Student: The target is MlaB, a protein of the intermembrane phospholipid transport system of Haemophilus influenzae. The site covers its N-terminal strands and neighboring loops, and the binder is an antibody Fv.

Target sequence: MLNWDLQKNNDKITLFLFGELSRSTLLPMWQQRGVFLSASTLDKTIVEWNLSDLQHIDSAGFAALCDFLRECQKLNKTVRLVYPPKQLLTLADLFGLSDWIANFI

Starting design: VH: EVQLVQSGAEVKKPGESLKISCKGSGYTFTSNLIGWVRQMPGKGLEWMGIINPNYLDARYSPSFQGQVTISADKSITTAYLQWSSLKASDTAMYYCARVNYPLGGWAMDLWGQGTLVTVSS VL: DIVMTQTPLSSPVTLGQPASISCRSSQSLLMISGNTPLSWLQQRPGQPPRLLIYEASKRLSGVPDRFSGSGAGTDFTLKISRVEAEDVGVYYCMQGRPPRPTFGGGTKVEIK

The predicted pose of the binder on its target:
């Protein structure tokens, strides 16, 4: 239901999310976050989160994604979100985080 | 029954436009991506592109970028593949397929019956 | 793009005997999530492709147990333990890593 992958290019790292990021699906990715959010894994200046294949996100998924974005910022990365689903923007508005999310788009 | 049903075979001349369809039924159409695959006569399978029918965003293989348009109308659970100007080299079988991520990455678990497009003078 | 190479191009087999098809990818198919998005498709003559195997080794519901997939990383195999007449067709491997899938060139299984 949730899957993810990481690709490195010359100047950026892209994290891909597919399917559903939700309360019922997020736990495996959450448990692995020490791997894909490590300084050794994220060894480029730009970290891009590609959400083009993300079909559903709920409030628990939104909270997890926000944590991932904040961790990338703590590593001094230029963080980008590409192809954010409408549901993500709606959740950002609901929780008063639209201005913060907009910094990554 | 869960199925993808494609529009019927087409015989066209070079330079004509064409829009073929792929209608999904028996499942929630916006829950999955729809991909298009070309099979030239006697040849293998080539991925053309994909659409997210919920957001109507299409993405294309580099070989097909600018050559075709992929679109969808979620109100009638239908995806489309469209040419503005057909070439004889567009003669092929065209399949639509459902992408199912719970099957690990991209898995195409449901296929339409195919639409044969013949482009000749 | 990840290049998928299948061997053999043609596999003539005697009814009831095993068949084995190899697929090699130009890059590892192991995603950072731990998934291996390698699929096997069957295309019977005159029919659309049909999914048989996903995640390198998992059979789709309704696929006979004579079909089995194995492999990891860059090397994958589809086996048919006892070929039946209905198994005639072309078999494709497909990789499903982002940003886009690619197909192997196909292996024709035929009865000799």
């Amino acid at each position: 239901m949730l899957n993810w992958d990481l690709q490195k290019n010359n100047d950026k790292i892209t994290l891909f999310l597919f399917g559903e990021l939700s309360r019922s699906t997020l736990l495996p990715m959450w448990q692995q976050r020490g791997v894909f959010l490590s300084a050794s894994t994220l060894d480029k200046t730009i970290v891009e989160w590609n959400l083009s294949d993300l079909q559903h996100i709920d409030s628990a998924g939104f909270a997890a994604l926000c944590d991932f974005l904040r961790e990338c910022q703590k590593l001094n990365k230029t963080v980008r979100l590409v192809y954010p689903p409408k549901q993500l923007l709606t959740l950002a508005d609901l929780f008063g985080l639209s201005d913060w999310i907009a910094n990554f788009i | 029954e869960v199925q993808l049903v494609q529009s019927g075979a087409e015989v066209k001349k070079p330079g004509e436009s064409l829009k073929i369809s792929c209608k999904g039924s028996g499942y929630t159409f916006t829950s999955n991506l729809i991909g298009w695959v070309r099979q030239m006569p006697g040849k293998g399978l080539e991925w053309m592109g994909i659409i997210n029918p919920n957001y109507l965003d299409a993405r294309y293989s580099p070989s097909f970028q600018g050559q075709v348009t992929i679109s969808a109308d979620k109100s009638i659970t239908t995806a489309y593949l469209q040419w503005s100007s057909l070439k004889a080299s567009d003669t092929a079988m065209y399949y639509c397929a459902r992408v199912n991520y719970p099957l690990g990455g991209w898995a195409m678990d449901l296929w339409g019956q195919g639409t044969l497009v013949t482009v000749s003078s | 793009d990840i290049v998928m190479t299948q061997t053999p191009l043609s596999s003539p087999v005697t009814l009831g005997q095993p068949a084995s098809i190899s697929c090699r990818s130009s890059q590892s198919l192991l995603m950072i999530s731990g998934n291996t998005p390698l699929s096997w498709l069957q295309q019977r003559p005159g029919q659309p492709p049909r999914l048989l195997i996903y995640e390198a080794s998992k059979r789709l519901s309704g696929v006979p147990d004579r079909f089995s997939g194995s492999g990891a990383g860059t090397d994958f195999t589809l086996k048919i333990s006892r070929v039946e007449a209905e198994d005639v067709g072309v078999y494709y491997c497909m990789q499903g890593r982002p940003p886009r899938p690619t197909f192997g060139g196909g292996t024709k299984v035929e009865i000799k």

How should I read the comparisons?

Tutor: Every structure and outcome here is computed, and none rests on a binding measurement. Each variant is compared with its parent, the best design so far. Binder residues are marked HC for heavy chain or LC for light chain and numbered sequentially along each; unmarked residues belong to the target.

Student: What happens with HC S31T, HC R59T and LC P98R?

Tutor: They are expected to hurt, though with some doubt, so the parent stays. HC Arg59 lies against Ser52 and forms a salt bridge with Asp53, while the shorter threonine makes no lasting contact. LC Arg98 forms its own bridge to Asp53 but gives up the proline's packing against Asp5. HC position 31 only grazes Gln55 either way.

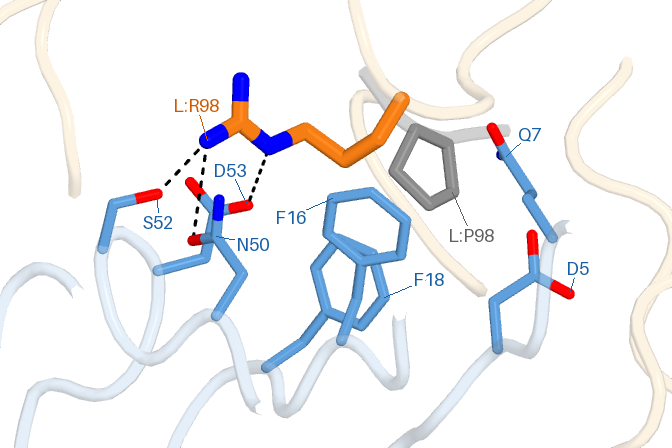
LC P98R is shown near Asp5, Phe16, Phe18 and Asp53, with the old side chain gray, the new one orange and target residues blue. Only one of the repeated predictions is pictured each time, with dashes for its possible hydrogen bonds; a bond that most other predictions lack is treated as absent in the text.

Student: And HC L33S with LC N35T and LC R100Y?

Tutor: This variant is expected to be a far stronger binder and becomes the parent. HC Leu33 rests against Asp53 and Gln55, whereas serine hydrogen-bonds to Gln55, plausibly a better match for this polar loop. LC Thr35 preserves the asparagine's hydrogen bond to Asn3, and LC position 100 has no stable contact before or after. No single substitution can take the credit.

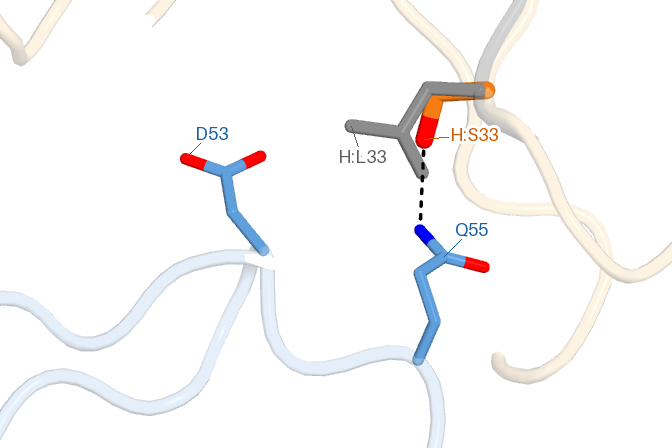
HC L33S is shown beside Asp53 and Gln55.

Student: What about HC P53T, HC A107V and LC I32S?

Tutor: Predicted binding is about the same, so none is kept. LC Ile32 packs against Trp4, Asp5 and Leu6. Serine loses the Trp4 contact but adds hydrogen bonds to Asp5 and the Leu6 backbone, perhaps an even trade. HC Thr53 only brushes Gln55, and HC Val107, like the alanine, stays out of contact.

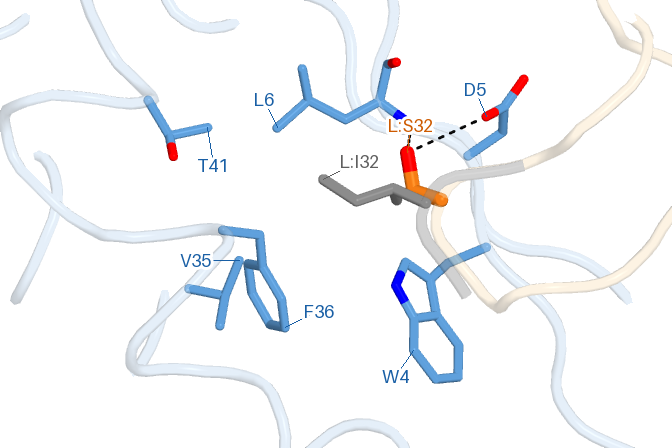
LC I32S is shown with Trp4, Asp5 and Leu6.

Student: How do HC D57R, HC G105A and LC M31L fare?

Tutor: They are predicted to diminish binding, and the parent stands. HC Arg57 newly reaches Tyr83, HC Ala105 settles against Phe18, and LC Leu31 touches Asp5 and Phe18 as methionine does. Elsewhere, HC Ser33 and HC Asn54 lose their hydrogen bonds to Gln55, and LC Ser33 its bond to Asn3. Those losses may outweigh the added packing.

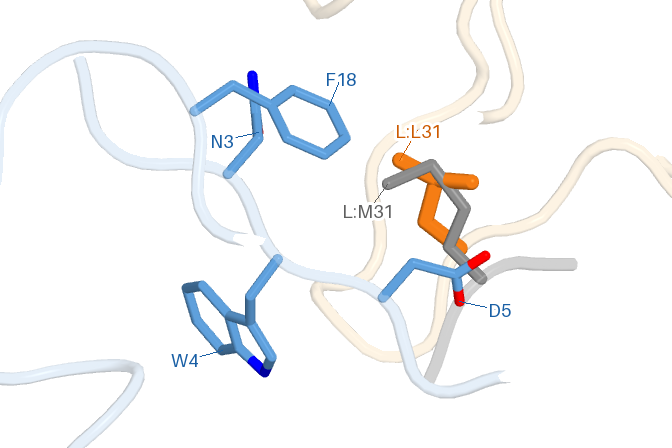
LC M31L is shown with Asn3, Trp4, Asp5 and Phe18.

Student: Suppose the substitutions are HC S33A, HC Y101T and HC P102E?

Tutor: That is expected to give a weaker binder, so they are dropped. HC Ala33 lacks the hydroxyl that bonds to Gln55. HC Tyr101 spans Phe18, Gly19, Asp53 and Gln55 and hydrogen-bonds to Asp53, but threonine retains only Phe18. HC Glu102 adds a bond to the Met1 backbone, apparently too little compensation.

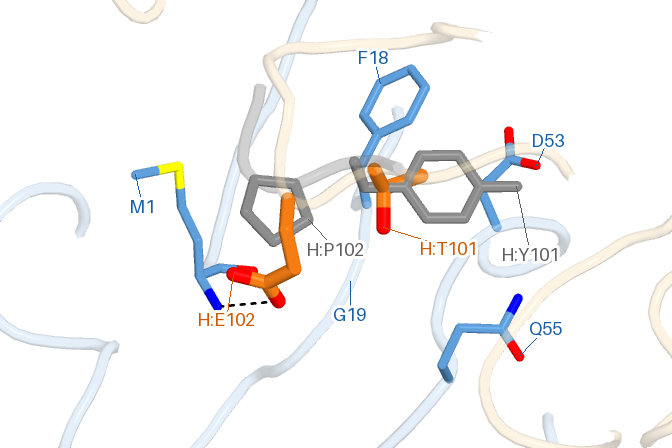
HC Y101T and HC P102E are shown with Met1, Phe18, Gly19, Asp53 and Gln55.

Student: What do HC N32S, HC Y55R and HC R59N do?

Tutor: They are expected to make little difference, and the parent is retained. HC Asn59 gives up the Asp53 salt bridge and hydrogen-bonds to Tyr83. HC Arg55 keeps the tyrosine's bonds to the Leu51 and Tyr83 backbones and also engages the Ser52 backbone, while HC position 32 remains peripheral. The bridge may be dispensable when other contacts make up for it.

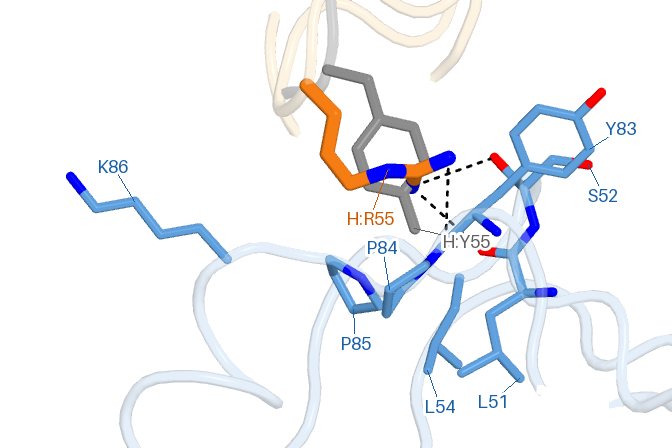
HC Y55R is shown with Leu51, Ser52, Tyr83 and Pro85.

Student: And HC S33A, HC W106L and LC I32S?

Tutor: Binding is predicted to hold level, leaving the parent in place. HC Ala33 loses the Gln55 hydrogen bond, and HC Leu106 loses the tryptophan's contact with Phe18. New bonds from LC Ser32 to the strand from Trp4 to Leu6, and from HC Tyr101 to Gln55, may offset that.

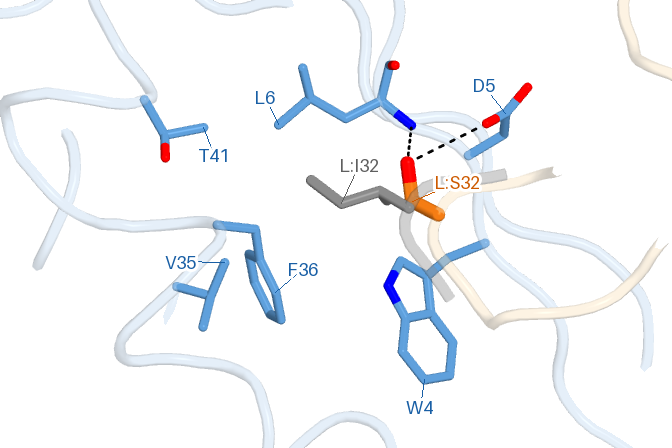
LC I32S is shown alongside Trp4, Asp5, Leu6 and Phe36.

Student: What comes of HC R59S, HC W106H and LC I32M?

Tutor: They are expected to hurt greatly and are not kept. HC Ser59 loses the arginine's hold on Ser52 and Asp53 and, unlike asparagine, finds no new partner. HC His106 still meets Phe18, and LC Met32 trades packing against Asp5 for Phe36. HC Asn54 also lets go of Gln55, and LC Met31 of Phe18, so the damage may be cumulative.

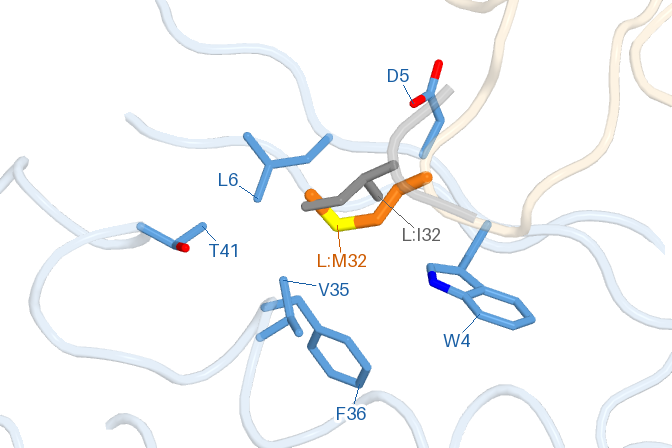
LC I32M is shown with Trp4, Asp5, Leu6 and Phe36.

Student: How about HC P53T, HC D57R and LC M31L?

Tutor: This combination is predicted to boost binding slightly and becomes the parent. Where HC Asp57 has no stable contact, arginine lies against Tyr83 and hydrogen-bonds to the Tyr83 and Pro84 backbones, a natural role for a long hydrogen-bond donor. LC Leu31 keeps the methionine's partners, and HC Thr53 skims Gln55. With HC G105A in place of HC P53T, those backbone bonds are absent and the prediction is worse, so context seems to matter.

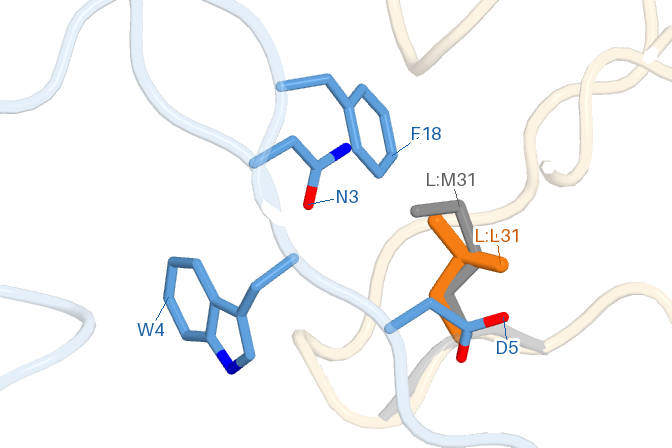
LC M31L is shown near Asp5 and Phe18.

Student: What is the effect of HC W106G, LC I32S and LC S33D?

Tutor: The variant is expected to be a weaker binder and is set aside. LC Ser32 exchanges packing against Leu6, Val35 and Phe36 for hydrogen bonds. LC Asp33 loses the serine's bond to the Trp4 backbone and brings negative charge toward the strand carrying Asp5, which may be unfavorable. HC Trp106 hardly touches the target in this parent, so contacts say little about its replacement by glycine.

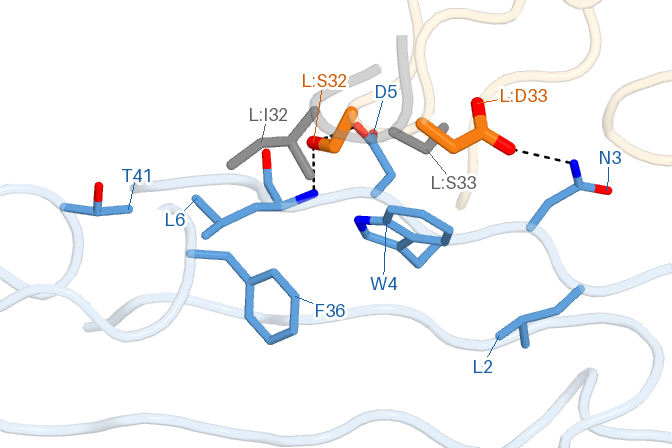
LC I32S and LC S33D are shown with Asn3, Trp4, Asp5 and Leu6.

Student: And HC Y55F, LC L31M and LC I32S?

Tutor: They are expected neither to help nor to hurt, so the parent stays. HC Phe55 covers Gln55, Pro85 and Gln87 just as tyrosine does, suggesting that the hydroxyl matters little here. LC Met31 keeps Asp5 and Phe18, and LC Ser32 again swaps nonpolar contacts for polar ones.

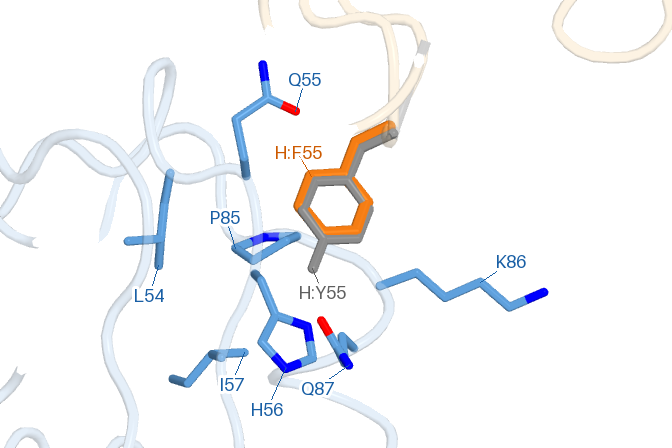
HC Y55F is shown with Gln55, Pro85 and Gln87.

Student: What about HC R57I, HC Y101D and LC I32T?

Tutor: These are predicted to diminish binding and are discarded. HC Ile57 still touches Tyr83, but its side chain cannot make the arginine's hydrogen bonds. HC Asp101 keeps Gly19 while losing Phe18 and Asp53, whose like charge may repel it. LC Thr32 gains bonds to Asp5 and the Leu6 backbone but no longer reaches Val35 or Phe36.

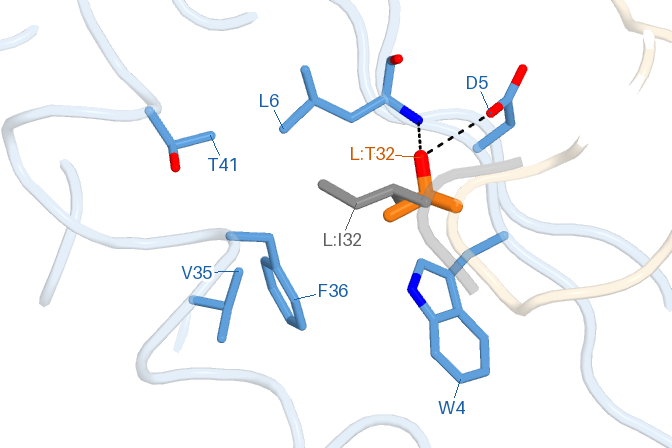
LC I32T is shown with Asp5, Leu6, Val35 and Phe36.

Student: How do HC P102K, HC G105A and LC I32S compare?

Tutor: Together they are expected to help, and this variant becomes the parent. HC Ala105 presses against Phe18, which glycine only grazes. LC Ser32 leaves Val35 and Phe36 and hydrogen-bonds along Trp4, Asp5 and Leu6, while LC Ser33 and LC Thr35 close in on Asn3. HC Lys102 largely loses the proline's contact with Met1. A closer fit to the strands may explain the gain, but both HC G105A and LC I32S also occur in variants predicted to be weaker.

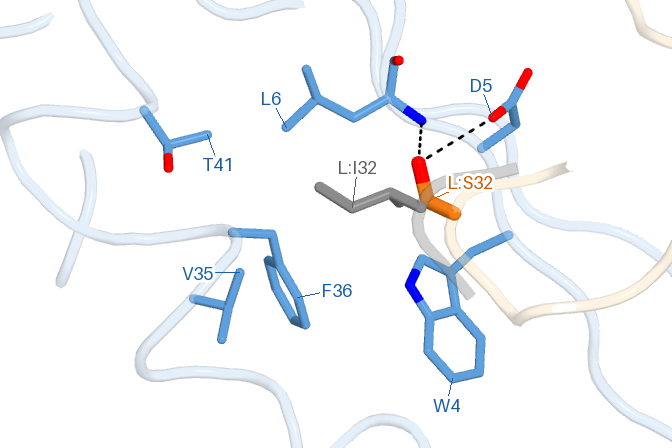
LC I32S is shown with Trp4, Asp5, Leu6, Val35 and Phe36.

Student: What happens with HC T53L, HC R57W and LC S32F?

Tutor: Little change in binding is predicted, so none is adopted. HC Leu53 loses the bond that threonine makes to Gln55 in this parent. HC Trp57 lies against Tyr83 and Pro84 without the arginine's backbone bond. LC Phe32 gives up much of the serine's hydrogen bonding but reaches Val35 and Phe36, so nonpolar contact appears to compensate.

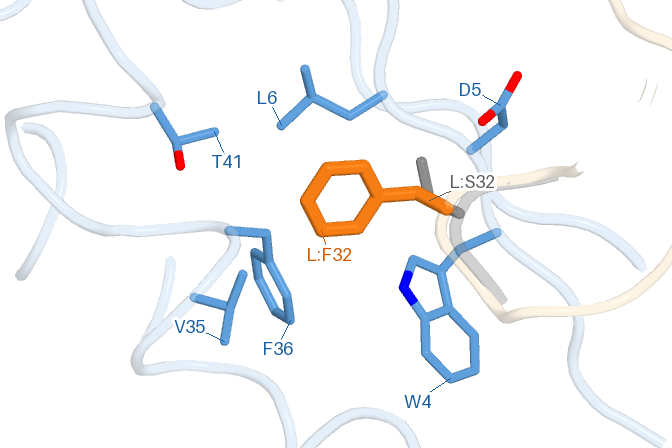
LC S32F is shown with Asp5, Leu6, Val35 and Phe36.

Student: And HC S33E, HC Y101S and HC W106Y?

Tutor: This is expected to be about as strong a binder as the parent, which stays. HC Tyr106 reproduces the tryptophan's contacts with Phe18 and Asp53. However, HC Glu33 loses the Gln55 bond and puts a like charge near Asp53, and HC Ser101 sheds the tyrosine's packing. The contacts do not explain why this is tolerated.

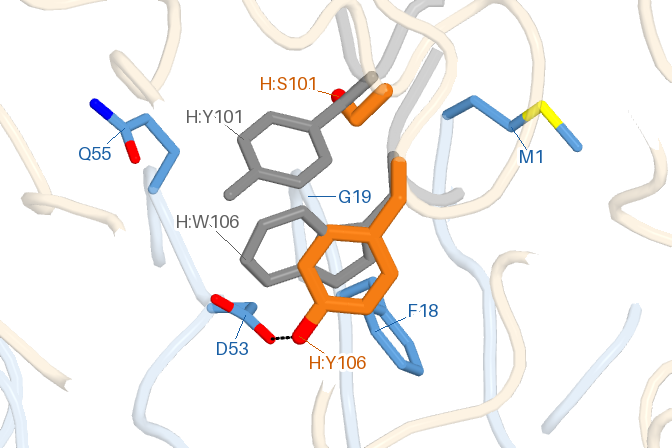
HC Y101S and HC W106Y are shown with Phe18, Gly19, Asp53 and Gln55.

Student: Which design ranks highest overall?

Tutor: It is the one carrying HC L33S, HC P53T, HC D57R, HC P102K and HC G105A with LC M31L, LC I32S, LC N35T and LC R100Y. It is expected to be a far stronger binder than the start, and its interface is modelled with confidence.

Its sequence is: VH: EVQLVQSGAEVKKPGESLKISCKGSGYTFTSNSIGWVRQMPGKGLEWMGIINTNYLRARYSPSFQGQVTISADKSITTAYLQWSSLKASDTAMYYCARVNYKLGAWAMDLWGQGTLVTVSS VL: DIVMTQTPLSSPVTLGQPASISCRSSQSLLLSSGTTPLSWLQQRPGQPPRLLIYEASKRLSGVPDRFSGSGAGTDFTLKISRVEAEDVGVYYCMQGRPPYPTFGGGTKVEIK

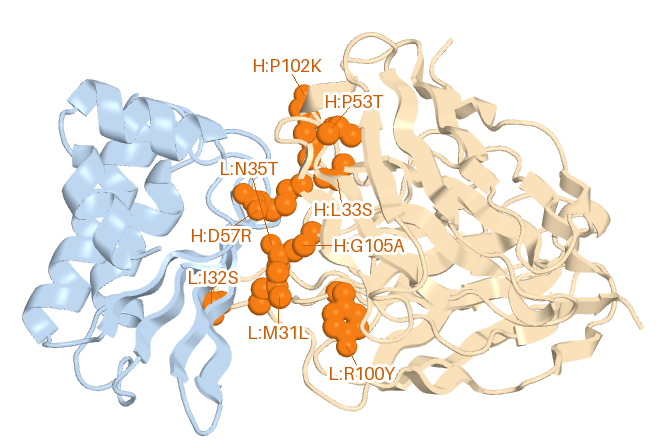
The whole final complex is shown with the target pale blue, the binder pale orange and the side chains that differ from the start as orange spheres.

Student: So what does this target want from a binder?

Tutor: The substitutions come in groups, so preferences at single positions are inferences. Along the loop from Ser52 to Gln55, the predictions favor compact hydrogen-bonding residues such as HC Ser33, HC Asn52, HC Thr53 and HC Asn54, with HC Arg59 pairing with Asp53. From Tyr83 to Gln87 they favor large side chains: tyrosine, phenylalanine or arginine at HC position 55, and arginine or tryptophan at HC position 57.

Around Phe16, Phe18 and Gly19, they favor packing from HC Tyr101, HC Ala105, LC Pro98 and tryptophan or tyrosine at HC position 106. The strand from Asn3 to Leu6 suits the small hydroxyl side chains of LC Ser32, LC Ser33 and LC Thr35, with LC Arg97 opposite Asp5, though phenylalanine also serves at LC position 32.

The predictions argue against shortening HC Arg59 without a replacement contact, placing aspartate at HC position 101 or LC position 33, and giving up hydrogen bonds to Gln55 and Asn3 together. Shrinking HC Tyr101 is a risk, although serine is tolerated in one background.